Client: My target is a glyoxalase/fosfomycin resistance/dioxygenase domain-containing protein: MGTAGPDRSRDGPHRGAVPRDGKEPVVTAKAVTHLNFRGDAREALTFYRAAFGGDLTVVTYKDAGDVRDPAAADQVMFGQVSTADGPSVMAYDVPSDLPYHQGENAFFVSVRGETTEEITAYWERLAEDATVLRPLGAAPWAPLYGMLRDRFGVTWVLDVVSEYNA

The starting minibinder is: SKETEEILRKNLKAMAKAVAEQEKKGKKTKEFVDGFMAMLEFLYLLRNPGETEEFHKIIKRLL

Modelled complex:
């Protein structure tokens, strides 16, 4: 496929636009959620895998031959829930010789999907033993929106991206 | 140190084992490798401040 001629940069709103023919940058960067704990990472990742699906991979400090605190041998040196098309989460257990403070309201994780079925399924699984901050339901800007703090202290904002301007 | 390099060797071996299991299932592993290596470097530098070049030399020898 050839390149577009000159001045074919991405214009503003443009109905009926032809195929990409300008030199707009390819957007490849993605943000990856890395949620850390102090001993709860395996349980949290297991919980998130149950909520989002996908594969859980964990390397413990014991697996890696890197046990500095015997009580923490089975804690997670690095783990990941990896999904093909859905949310992914990385995590580790911060070693006891480093400071750890989860904090309150410093960060939320937003999960946006295209269907109510997908988002409702994630919500129901995340909501187990959670604090519901805003019940899942319709909002003026989204057909479905909700907010909860899960049992591991992570705050999730879930919504459905409207196919309409509702 | 030689002890530090041996610990890193074990860390990399564990990563490779996890990668091999994922690859047997047909899963892509690049994100896992990149995340693991970033965390490994982070932990190394916390315990060995300023030694980025030494960490990279060790990793190159082990890979």

How does it sit?

Consultant: It uses two helices. In the first, I7, K10, N11 and A14 meet the target's A64–D66 stretch, and Q22 reaches its T57. In the second, F32, F36 and M39 cover the target's strand residues T57, V59, F78 and Y92, while L46 and R47 meet its loops. All structures and binding effects here are model predictions, not experimental findings.

Client: The binder's K27 forms a salt bridge with the target's D55, and its L40 grazes the target's M77. Before I order K27L with L40A, does the pair hurt binding?

Consultant: No, it helps greatly in the prediction, and this mutant becomes the reference, our best design so far. L27 packs on D55 without the bridge, A40 still grazes M77, and the binder's L43 replaces N11 against M77. Repacking may explain the gain, but neither substitution can be credited separately.

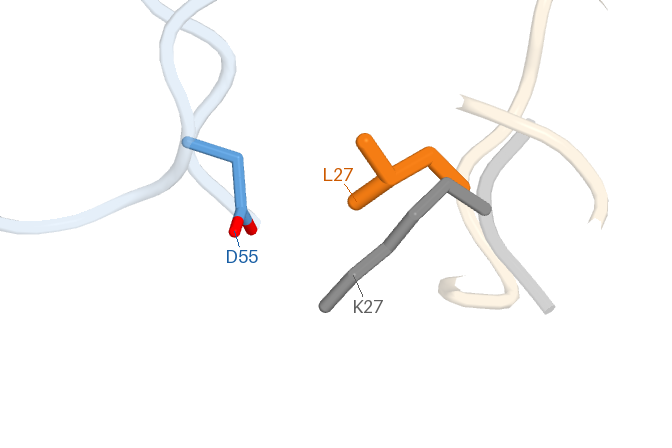
K27L beside the target's D55, with the old side chain gray, the new one orange and target residues blue. The close-ups each come from a single predicted structure, whose polar contacts are dashed; the text goes by what most predictions agree on, which may be fewer bonds.

Client: The binder's R47 lies against the target's R68, positive beside positive. How does R47Y compare with the reference in affinity?

Consultant: The two match closely in the prediction, so R47 stays. Tyrosine packs on the target's R68 and D97 and hydrogen-bonds to D97. Removing the like charge brings no evident benefit.

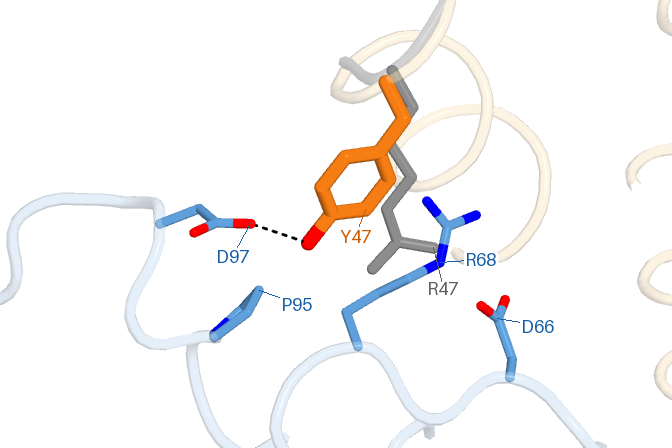
R47Y with the target's D66, R68, P95 and D97.

Client: The binder's L43 packs on the target's M77 and P95, and L46 on its L98. Is the L43F, L46M mutant tighter or looser?

Consultant: Looser, as modelled. F43 adds the target's Y61 and Y92, and M46 keeps L98, but the binder's F36 loses M77. The ring may disturb neighboring packing, though L46M could also contribute.

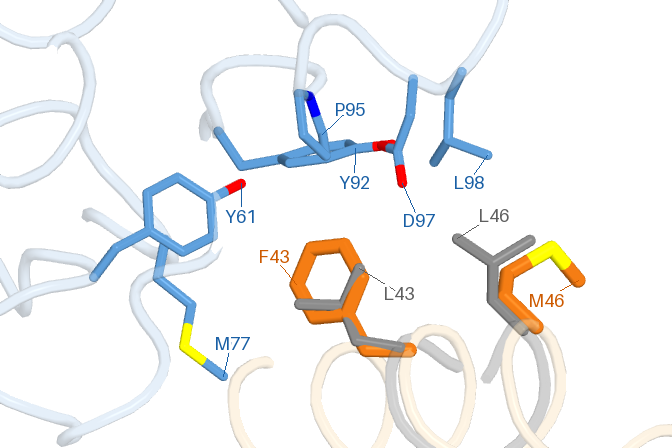
L43F and L46M with the target's Y61, M77, Y92, P95 and L98.

Client: The binder's E3 has no steady contact, and I7 rests on the target's D66. True or false: E3I with I7T would outperform the reference.

Consultant: True, by prediction, and both carry forward. T7 keeps D66, I3 brushes D66 and the target's R68, and the binder's S1 now hydrogen-bonds to R68. Shedding a negative charge and a hydrophobic group near the acidic D66 could each help.

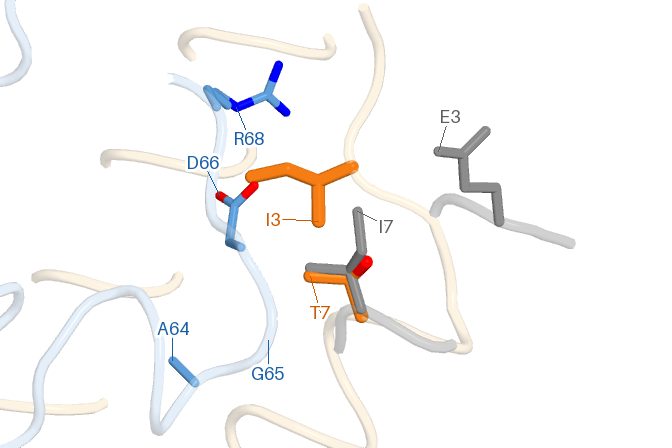
E3I and I7T with the target's A64, G65, D66 and R68.

Client: Besides that light touch from I3, the binder's E31 hydrogen-bonds to the target's Q80 and packs on its M90. Is I3V with E31H a stronger binder or a weaker one?

Consultant: A far weaker one, as computed. V3 touches much as I3 does, but H31 hardly reaches Q80 or M90, and the binder's Q22 loses its hydrogen bonds to the target's T57 and Q80. That disruption points toward E31H without isolating it.

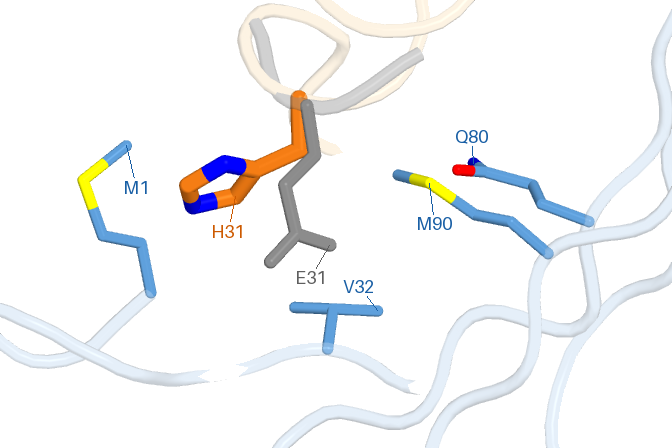
E31H with the target's Q80 and M90.

Client: The binder's N11 hydrogen-bonds to the backbone of the target's A64. Will N11K let it engage more strongly?

Consultant: No, less strongly, the prediction says. Lysine packs on the target's A64, D66 and M77 and forms a salt bridge with D66, but loses the backbone bond. A short polar side chain probably fits better.

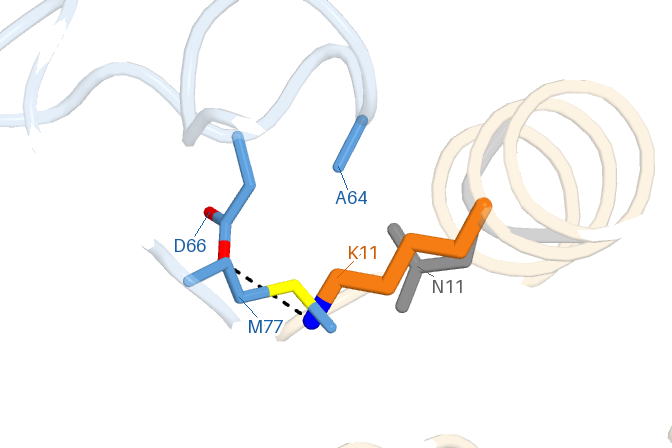
N11K with the target's A64, D66 and M77.

Client: The binder's S1 hydrogen-bonds to the target's R68, and L43 packs on its M77. Before I order S1Y with L43Y, do they hurt binding?

Consultant: Yes, predicted binding suffers. Y1 lies against R68 without hydrogen bonds, Y43 trades M77 for the target's P95, and the binder's F36 again loses M77. Either site could be responsible.

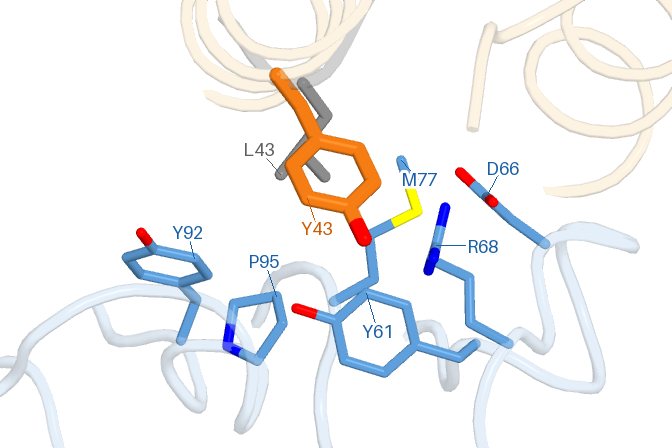
L43Y with the target's Y61, M77, Y92 and P95.

Client: The binder's K10 packs on the target's G65, and G35 just grazes its F78. How does K10L with G35M compare with the reference?

Consultant: Its predicted affinity falls short. L10 keeps G65 and M35 packs on the target's F78 and M90, but the binder's Q22 loses its bond to Q80. Added bulk may shift the helices, or the lysine's charge may be missed.

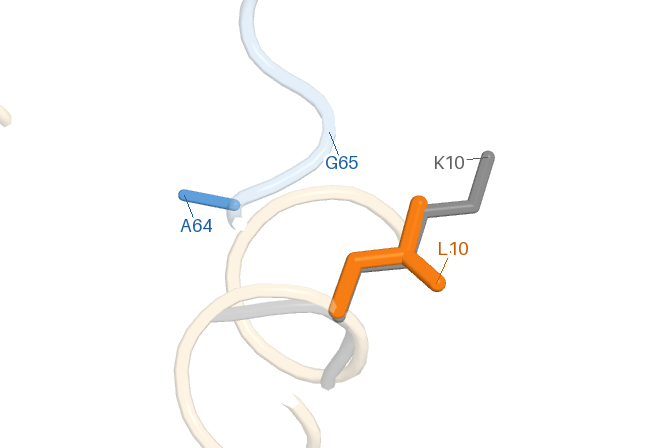
K10L with the target's A64 and G65.

Client: The binder's K2 scarcely meets the target's R68. Is K2R tighter or looser?

Consultant: Neither; computed affinity is about the same, so K2 stays. Arginine keeps the charge and the marginal contact. A backbone-to-backbone hydrogen bond appears between the binder's N11 and the target's A64, with no evident gain.

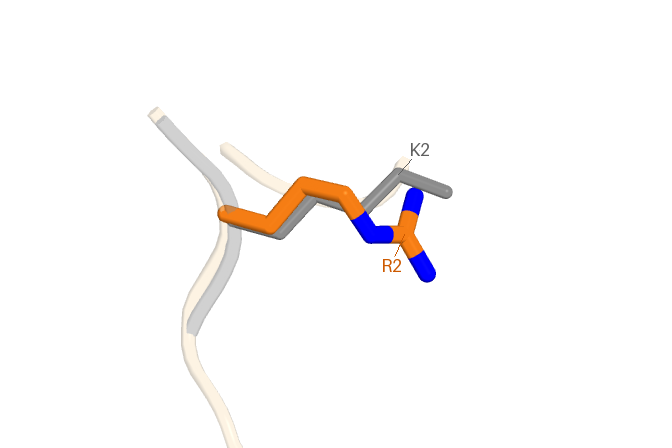
K2R, with no target residue close enough to be drawn.

Client: Take the binder's K10, on the target's G65, and E31, on its Q80 and M90. True or false: K10R with E31D would outperform the reference.

Consultant: False, it is expected to underperform. R10 keeps G65, but D31 barely reaches its partners, and the binder's M39 loses the target's H34 and F78. Aspartate may be too short, although K10R is not cleared.

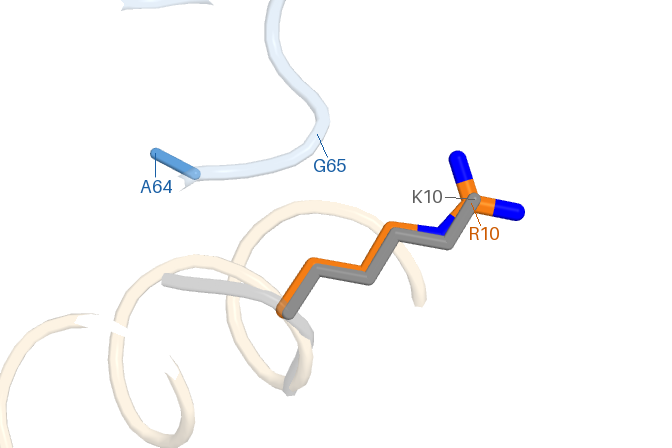
K10R with the target's A64 and G65.

Client: The binder's S1 bonds to the target's R68, and I3 brushes D66 and R68. Is S1V with I3K stronger or weaker?

Consultant: Weaker, in the model. Neither new residue holds a steady contact. Valine lacks serine's hydroxyl and lysine brings positive charge toward R68, so both plausibly loosen this end.

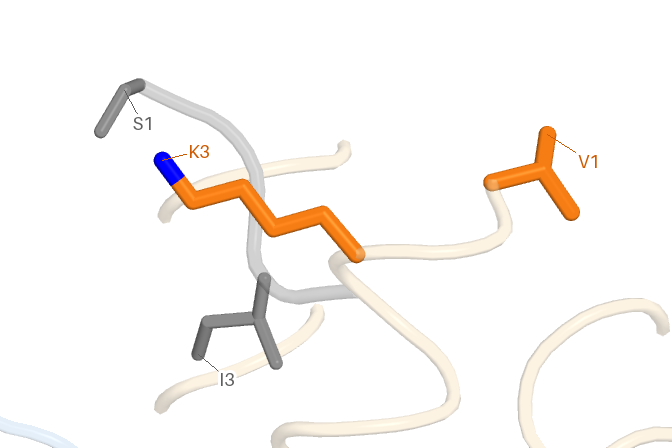
S1V and I3K, with the old binder laid onto the new pose and no target residue close enough to be drawn.

Client: The binder's N11 bonds to the target's A64 backbone, and Q22 to its T57 and Q80. Will N11R with Q22M engage more strongly?

Consultant: No, the prediction is far weaker. Like lysine, R11 trades the backbone bond for packing and a salt bridge with the target's D66. M22 touches T57 but makes neither hydrogen bond. Losing polar anchors at both sites may compound the damage.

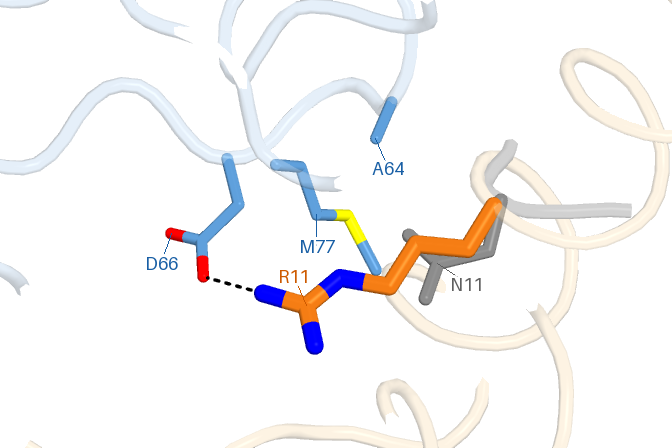
N11R with the target's A64, D66 and M77.

Client: Again at the binder's N11, with its bond to the target's A64: before I order N11T, does it hurt binding?

Consultant: No, it helps in the prediction and becomes the reference. T11 packs on A64 and bonds to its backbone through both side chain and main chain. A compact polar residue seems to preserve what lysine and arginine lose. The binder's Q22 and E31 both release the target's Q80, so those bonds look dispensable.

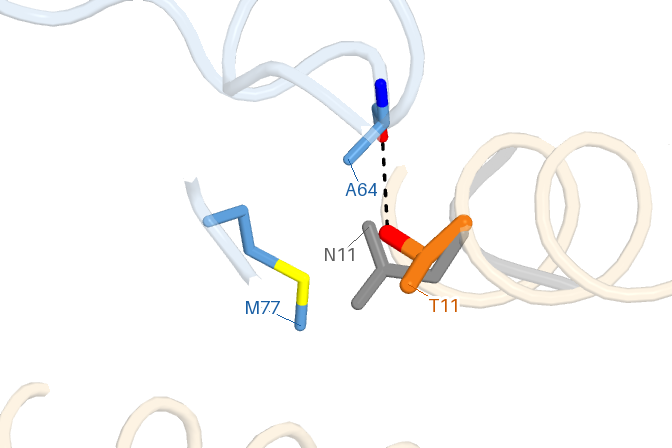
N11T with the target's A64 and M77.

Client: The binder's L43 still packs on the target's M77. How does L43A compare with the reference?

Consultant: It falls far short in predicted affinity. Alanine makes no steady contact, and the binder's T11 reaching M77 does not compensate. Considering the aromatic mutants too, leucine probably supplies the hydrophobic size and shape this spot needs.

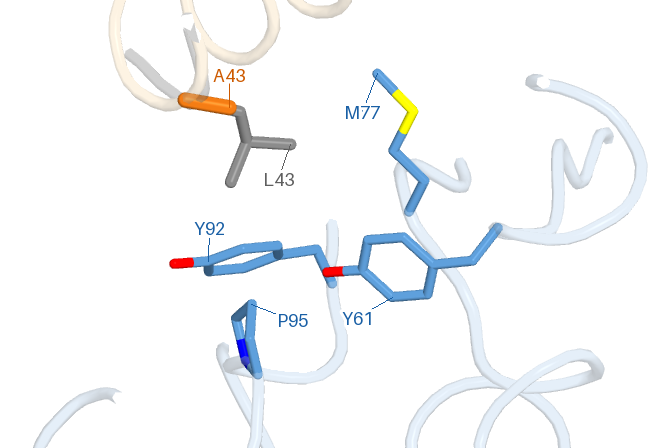
L43A with the target's Y61, M77, Y92 and P95.

Client: The binder's M39 packs on the target's H34, F78 and Y92, and R47 now bridges to its D97 while lying against R68. Is M39Q with R47Y tighter or looser?

Consultant: Looser, by prediction. Q39 exchanges H34 for the target's M77, and Y47 hydrogen-bonds to D97. Since R47Y alone is neutral on an earlier reference, the likelier cause is a polar amide among aromatic rings.

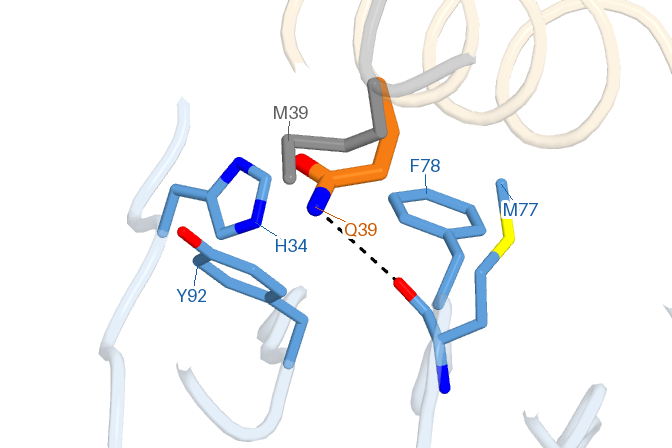
M39Q with the target's H34, M77, F78 and Y92.

Client: The binder's L46 rests on the target's L98, and R47 on its R68 and D97. True or false: L46Q with R47Y would outperform the reference.

Consultant: False, they tie in the prediction, so neither substitution is kept. Both new residues pack on L98, and Y47 swaps the D97 salt bridge for a hydrogen bond. This end seems tolerant.

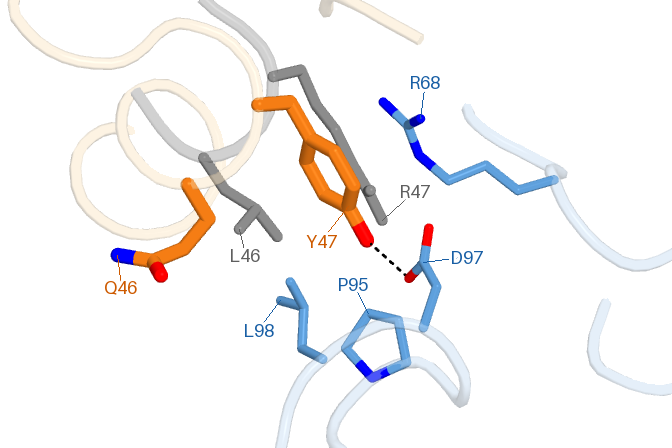
L46Q and R47Y with the target's R68, P95, D97 and L98.

Client: Which design is best overall?

Consultant: The one carrying E3I, I7T, N11T, K27L and L40A, predicted to bind far better than the start, with a confidently modelled interface: SKITEETLRKTLKAMAKAVAEQEKKGLKTKEFVDGFMAMAEFLYLLRNPGETEEFHKIIKRLL

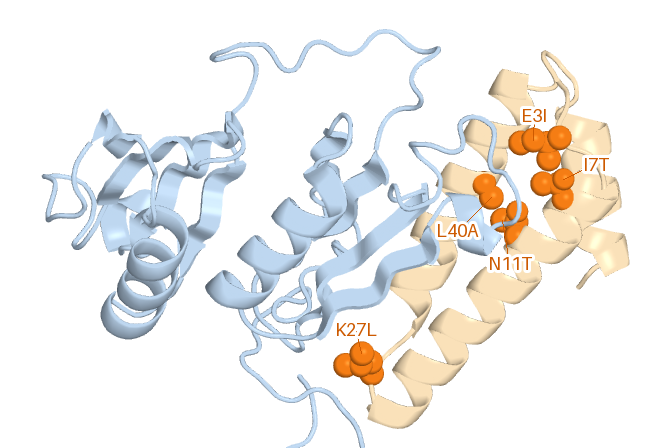
The final complex, target pale blue and binder pale orange, with side chains that differ from the start as orange spheres.

Client: What does this target want from a binder?

Consultant: The predictions favor a hydrophobic center, with leucine at binder position 43 against the target's M77 and methionine at 39 against its H34, F78 and Y92. The binder's F32 and F36 extend that patch, though neither is varied here.

Around it they favor short polar residues, above all threonine at 11 for the target's A64 backbone. Evidence from paired substitutions also supports keeping S1 for the target's R68, Q22 for its T57, and E31, which ends up bridging to its K30. I3 with T7, and L27 with A40, earn their places as pairs, while binder positions 2, 46 and 47 tolerate some change.

They argue against long positive side chains at 11, alanine at 43, and probably rings at 43 or glutamine at 39. An extra contact or salt bridge is a poor trade when it displaces a backbone hydrogen bond or disturbs the central packing.